Engineer: This site on a bacterial methyltransferase domain-containing protein mixes greasy side chains with charges and exposed backbone. A binder has to cover the hydrophobic patches without burying polar groups unpaired.

The target is: MKSENEILNRIYNLSGDPEETRDAYKDWAENYDDDTVEGMGYVAPAVASDKLRALLPDTSIRILDAGCGTGLAGVELNKRGYQNVDGMDLSPDMLTVARRKEVYDDLREADMTETLDYPDNAYDAIICVGAFTHAHVGPKGFDELVRITRPGGGIVATVHEDVWDEDKYADYLKKLEASGKAKIREADEADYHVHKCRLVVLEPV

The starting minibinder, 82 residues long, is: MSLVEELAELVKENKGEPLKIHLALVLAFKQIAEKKGIKDPEIKSEFNYLADQFFYFRMQGDEEGAKKTLKKILELLRKISQ

Computed backbone of the complex, before any changes:
Amino acid sequence: MKSENEILNRIYNLSGDPEETRDAYKDWAENYDDDTVEGMGYVAPAVASDKLRALLPDTSIRILDAGCGTGLAGVELNKRGYQNVDGMDLSPDMLTVARRKEVYDDLREADMTETLDYPDNAYDAIICVGAFTHAHVGPKGFDELVRITRPGGGIVATVHEDVWDEDKYADYLKKLEASGKAKIREADEADYHVHKCRLVVLEPV
Amino acid sequence: MSLVEELAELVKENKGEPLKIHLALVLAFKQIAEKKGIKDPEIKSEFNYLADQFFYFRMQGDEEGAKKTLKKILELLRKISQ
């Protein structure tokens, strides 16, 4: 397809190969400064980041943004002074967008339904916004988050309202606590504009 | 056809390629902002948030969220193109 708008001709000439599109994104979006102002319509990253800051105010801690998506939680952490943030997501396309945020030390492709390639206690804290939204990442996803978070650290996660009861998150988290692996600090319902979710705060033991 | 109108058609034609669409939105905003001398960081931040939200909704299969977010993006681009 040919367009009078030259930027769209560049897009139309892409072959549909996902790796070609990722390479084009990295090259053609270079030097685009991606700022985000607090108070936009999707507030869950900001709310989760505020909760993490209240729990662990030392900004030198090591944080993993688990299921980072486009990197919005990483941006919110960076605004709050946290500079030691890694990210991971299942989607190479998500990571391509997240990399442009320039707020991560490391970005890695990883599947939360599998054993994660991180050592025990690798992080002081984890933020996990928007990853617990479908049955294929169920409450068992918390097992690995607890394993890779240092005892006395913190995990701040959102769980979508549609899956909270359906996938029995409350029961699973109570089992984790009863087993002595984590303390449940919070699991309250919160309103994040587009979707309601539970804000879950765990302290690994 | 204006850039914004053609962009709207591109989005309809490429629903299975969310990163391609996200790239097109970013490049369109860059071009419009440069041509119109737009330097207001709030406008840029609003665009960035909306573009990321749209991409997120497409990656999650949330068609209603994607549709609402796209409408806001196109309205913003039309406004700044004037």

Analyst: Every structure and effect on binding here comes from computation, not experiment. Each variant is compared with the baseline, the best design so far.

Engineer: Is Y56E, in binder helix 3, harmful or helpful?

Analyst: Very helpful, the predictions say, and it becomes the baseline. Tyr56 hydrogen-bonds to the backbone of target Gly130. Glu56 instead bonds to both the backbone and side chain of target Thr70 and lies against Met94. A carboxylate probably suits those neighbouring hydrogen-bond donors.

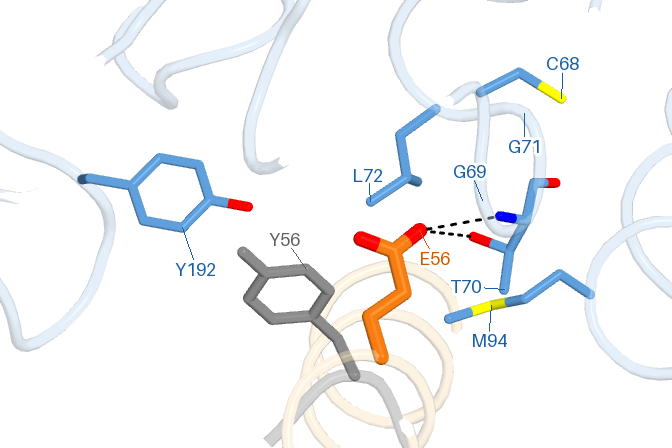
Y56E near target Thr70 and Met94, with the old side chain gray, the new one orange and target residues blue. The close-ups each come from a single predicted structure, whose polar contacts are dashed; a bond that most other predictions lack is treated as absent in the text.

Engineer: Does E13L with M59N make a stronger binder or a weaker one?

Analyst: A weaker one, as modelled. In helix 1, Leu13 loses the glutamate's faint contact with the target. In helix 3, Asn59 still meets target Met94, but a short amide may be a poorer partner for that greasy side chain.

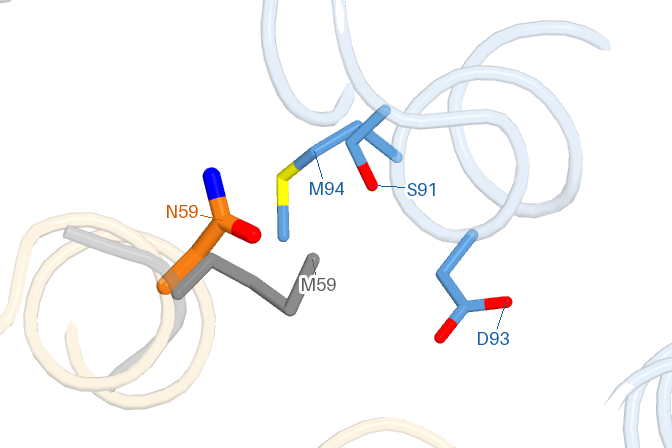
M59N beside target Ser91, Asp93 and Met94.

Engineer: How would N48Y, in helix 3, change the interaction?

Analyst: It is predicted to weaken it. Tyr48 touches target Tyr32 and Thr36 but gives up asparagine's hydrogen bond to Tyr32. Binder Val26 and Phe29 also lose that target ring, suggesting that the added bulk disturbs nearby packing.

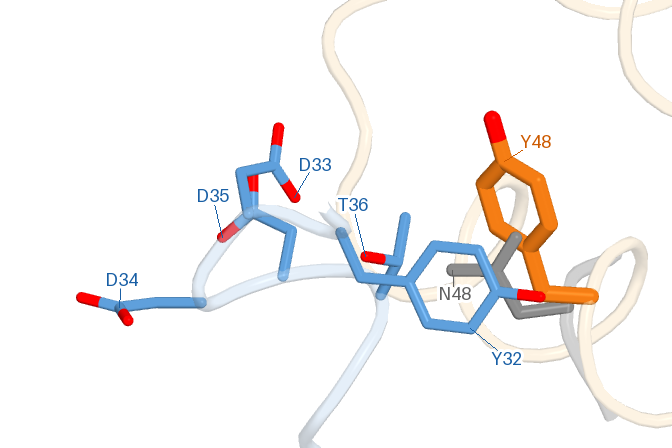
N48Y beside target Tyr32 and Thr36.

Engineer: True or false: F55I with K72E would cost some binding.

Analyst: False; predicted binding improves, and both carry forward. Ile55 in helix 3 keeps target Thr70 and Met94 but loses Asp93 and Val97. Glu72 in helix 4 hydrogen-bonds to target His193, which lysine only rests against. That bond may outweigh the lost packing, though neither change is tested alone.

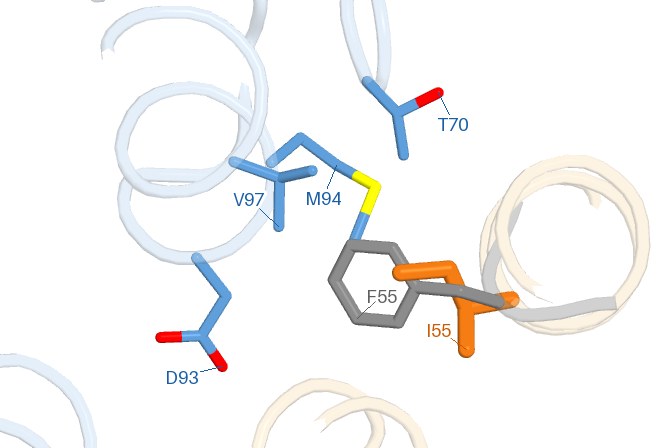
F55I among target Thr70, Asp93, Met94 and Val97.

Engineer: What would you anticipate from V26F with F57S?

Analyst: A decline in computed binding. Phe26 in helix 2 meets target Trp28 and Tyr32, just as valine does. In helix 3, Phe57 covers target Tyr192 through His195, whereas little Ser57 holds no lasting contact, the likelier cost.

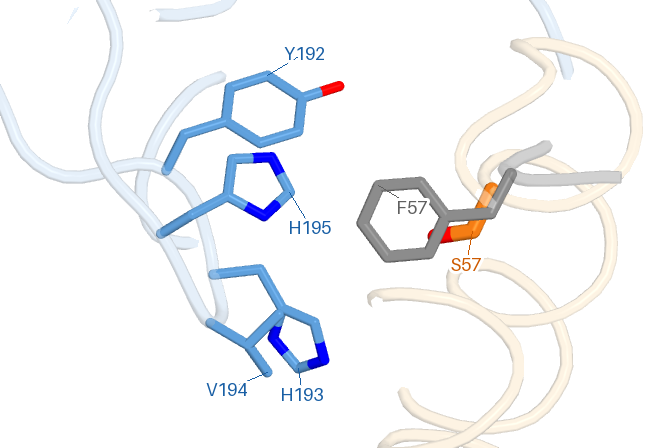
F57S facing target Tyr192 through His195.

Engineer: Do L10M and L23P together help or harm?

Analyst: They do great predicted harm, leaving no reliable placement on the target. Baseline Leu10 in helix 1 touches target Ile11 and Tyr12, while Leu23 nestles among target Ile11, Ala24, Tyr25 and Trp28. Proline lacks a backbone amide hydrogen and may distort helix 2 there.

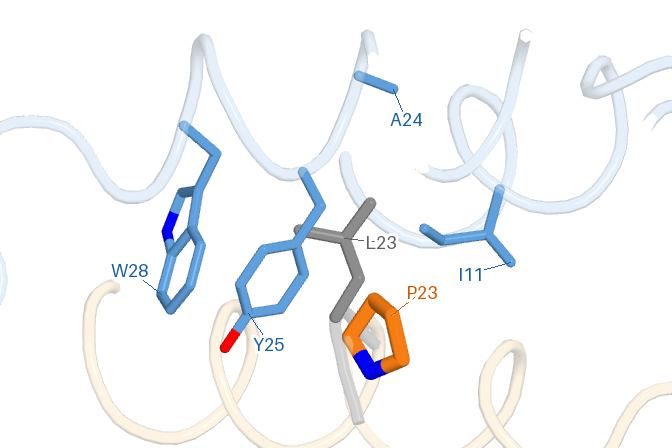
L23P overlaid on the baseline's pose, near target Ile11, Tyr25 and Trp28.

Engineer: Is the variant with L10F, S45Q and I55F stronger or weaker?

Analyst: Stronger, by prediction, so all three enter the baseline. Phe10 adds target Leu8 to its hydrophobic contacts. Gln45 in helix 3 trades serine's contact with target Thr36 for a hydrogen bond to the Val37 backbone. Restored Phe55 regains target Asp93 and Val97. Longer reach could help at any of the three.

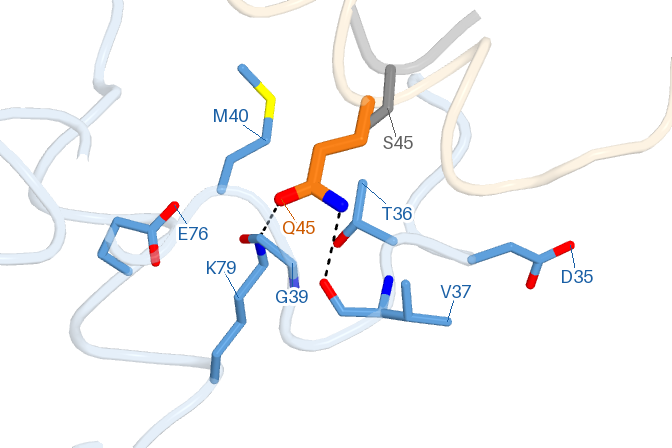
S45Q near target Thr36 and Val37.

Engineer: What would L7A with F55L do to the interaction?

Analyst: Weaken it, according to the model. Position 7 in helix 1 only grazes target Leu8 either way. Leu55 loses target Asp93 and Val97, as isoleucine does, so a branched chain may underfill the space the ring spans.

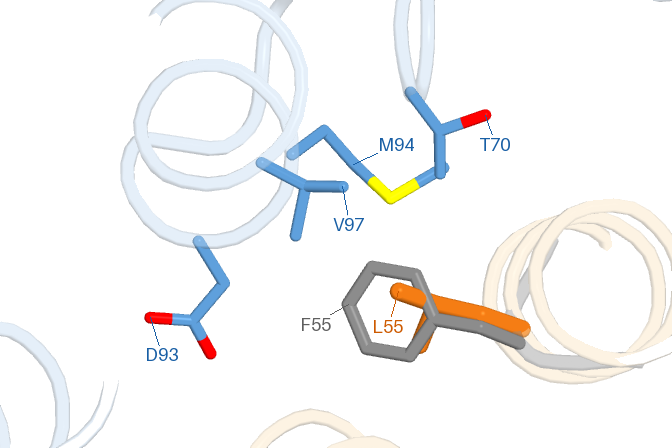
F55L among target Thr70, Asp93, Met94 and Val97.

Engineer: True or false: N48W with D62T would sacrifice binding.

Analyst: True; the predicted loss is large, and the bound arrangement becomes uncertain. Baseline Asn48 lies against target Tyr32, and loop residue Asp62 hydrogen-bonds to target His195. Crowding by tryptophan would echo N48Y, but losing the aspartate could matter too.

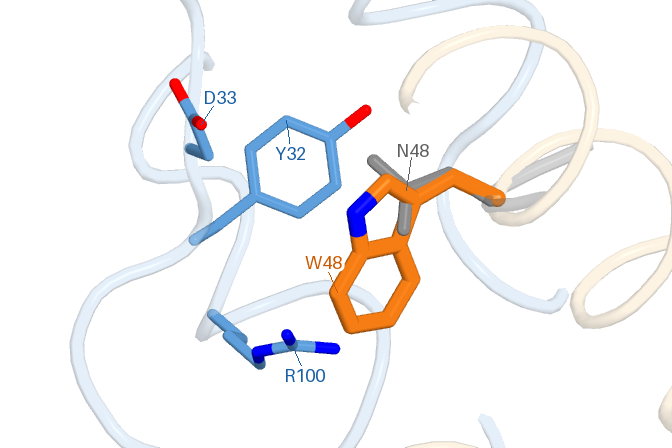
N48W overlaid on the baseline's pose, near target Tyr32, Asp33 and Arg100.

Engineer: What do you expect from E6M, F55M and E64F?

Analyst: A drop in predicted binding. Met6 in helix 1 engages target Leu8 and Tyr12, and Phe64 in helix 4 meets target Val194, where both glutamates only skim the surface. Met55 keeps the ring's partners. The binder shifts, but these contacts don't explain the drop.

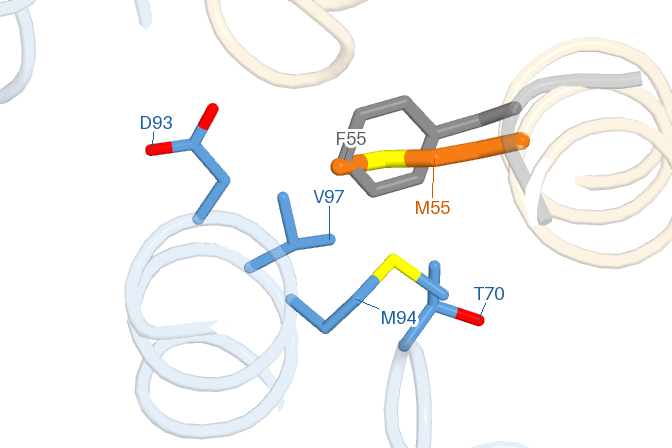
F55M beside target Thr70, Met94 and Val97.

Engineer: Is combining L3H, Y49H and E56V harmful or helpful?

Analyst: Very harmful, as computed. His3 in helix 1 hardly reaches the target. His49 in helix 3 keeps target Leu72 and bonds to Glu76, but loses Met40, Val43 and His193. Val56 cannot make glutamate's bonds to target Thr70. Either helix 3 change could be responsible.

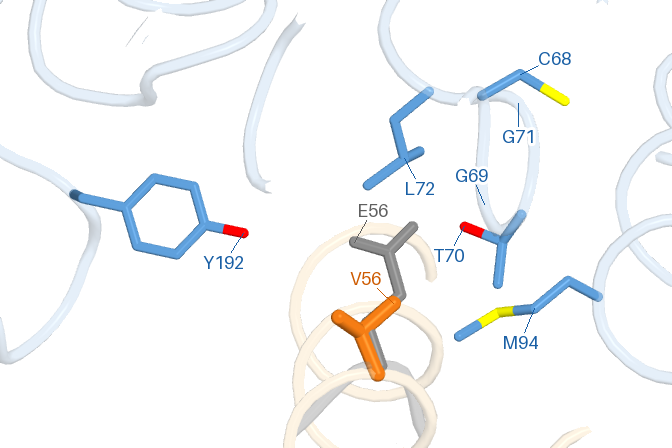
E56V near target Thr70 and Met94.

Engineer: Does Y49V alone give a stronger or weaker binder?

Analyst: A far weaker one, in the prediction. Tyr49 spans target Met40, Val43, Leu72 and His193, hydrogen-bonding to the last. Val49 touches only target Tyr42. This spot appears to want a long aromatic side chain with a polar tip.

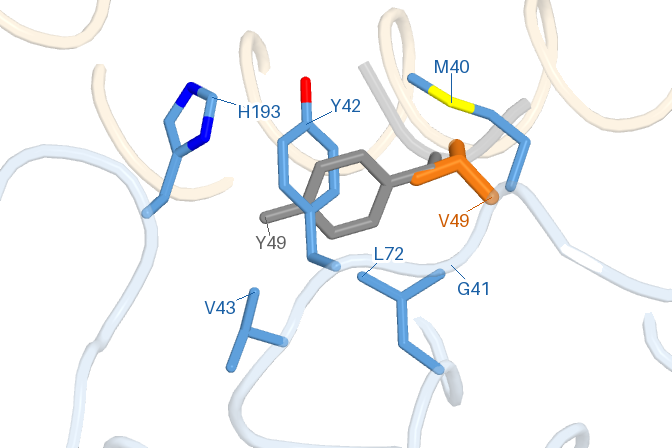
Y49V among target Met40, Tyr42, Val43, Leu72 and His193.

Engineer: How would Q45K, D52E and E56Y, all in helix 3, affect binding?

Analyst: They are predicted to weaken it sharply, with no dependable docking. Baseline Gln45 bonds to target Val37, Asp52 and Glu56 both bond to target Thr70, and Asp52 forms a salt bridge with target Lys101. Undoing Y56E plausibly hurts, but the other changes' shares are unknown.

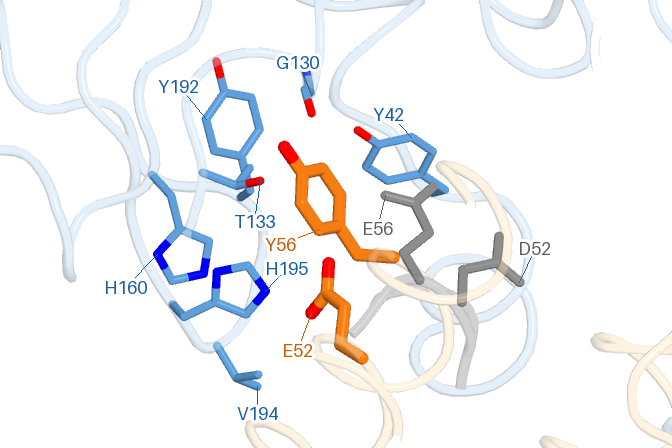
E56Y and D52E, with target Tyr42, Gly130, Thr133 and Tyr192.

Engineer: True or false: E56M with T69I would reduce binding.

Analyst: True, and heavily, as modelled. Met56 rests on target Thr70 and Leu72 without glutamate's hydrogen bonds. Ile69 in helix 4 touches target His193 without threonine's bond, and binder Tyr49 loses that histidine too. Nonpolar contact seems a poor substitute for this polar network.

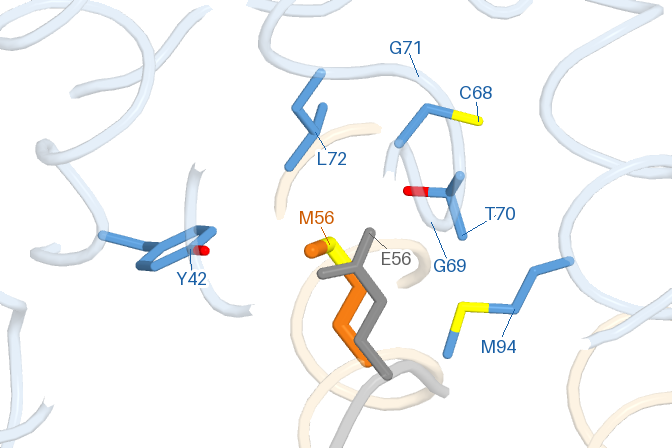
E56M near target Thr70 and Leu72.

Engineer: What outcome would you anticipate for E6W with T69N?

Analyst: A steep fall in predicted binding. Trp6 leans on target Leu8, which glutamate only brushes. Asn69 loses threonine's bond to target His193, and binder Tyr49's bond to it also disappears. Disruption around that histidine is again a possible cause.

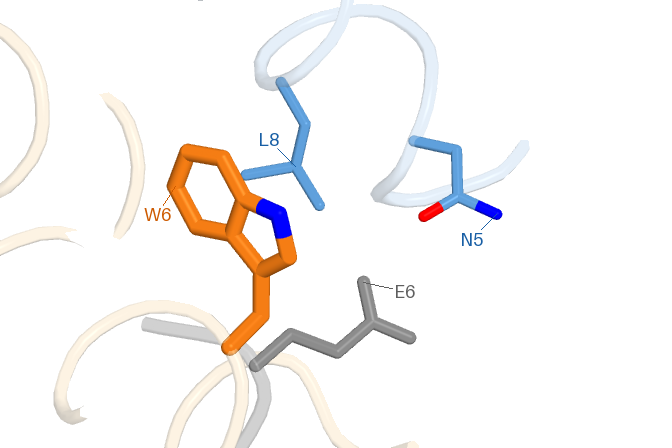
E6W beside target Asn5 and Leu8.

Engineer: Would Q31W with Q53G help or harm?

Analyst: Harm, severely, in the model, which settles on no trustworthy complex. Baseline Gln31 in helix 2 touches target Ile7, and Gln53 lies against target Tyr192 and His193. Tryptophan may crowd the first site, while glycine removes a side chain and may loosen helix 3.

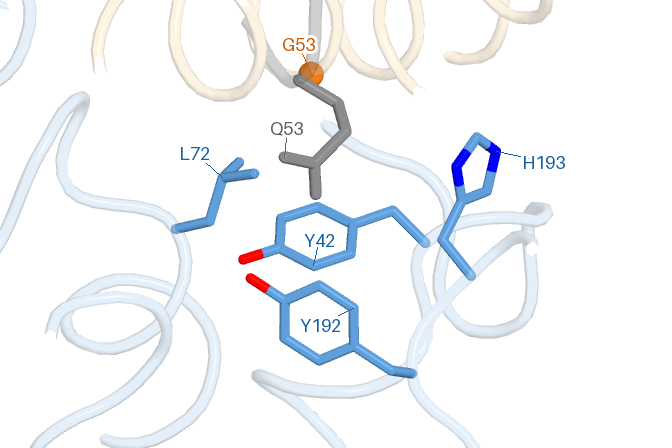
Q53G near target Tyr192 and His193.

Engineer: Which describes H22V, in helix 2: stronger or weaker?

Analyst: Much weaker, by prediction, with no clear binding position. His22 hydrogen-bonds to target Tyr25 and sits against both it and Val97. Valine has neither the ring nor its polar nitrogens, so it probably cannot bridge them.

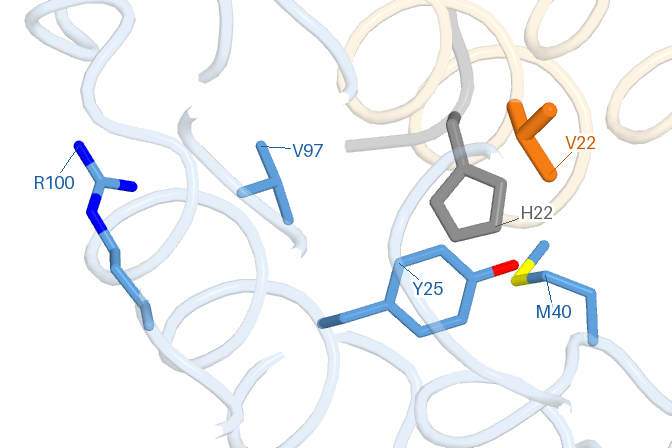
H22V near target Tyr25 and Val97.

Engineer: Which design ranks best overall?

Analyst: The one carrying L10F, S45Q, Y56E and K72E, with its original Phe55. It has a confidently modelled interface and is predicted to bind far better than the start.

Its sequence is: MSLVEELAEFVKENKGEPLKIHLALVLAFKQIAEKKGIKDPEIKQEFNYLADQFFEFRMQGDEEGAKKTLKEILELLRKISQ

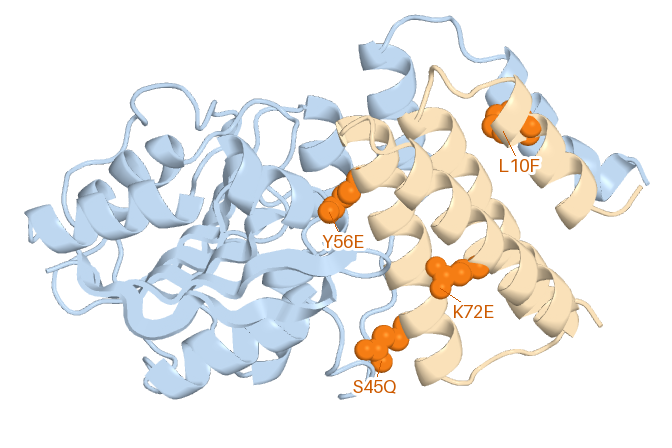
The final complex, with the target pale blue, the binder pale orange and side chains that differ from the start as orange spheres.

Engineer: What does this target want from a binder?

Analyst: Single changes give the clearest lessons. The predictions favor glutamate at binder position 56 for target Thr70, tyrosine at 49 reaching from target Met40 to His193, histidine at 22 for target Tyr25, and compact asparagine at 48 beside target Tyr32.

Grouped changes give more tentative support to phenylalanines at 10, 55 and 57, leucine at 23 and methionine at 59 over the hydrophobic patches. The same goes for binder Gln45 against target backbone, Asp52 opposite target Lys101, and Thr69 and Glu72 around target His193.

The predictions discourage bulk at 48, small side chains at 22, 49 or 57, nonpolar replacements for hydrogen-bonding residues, and probably proline or glycine within the contacting helices.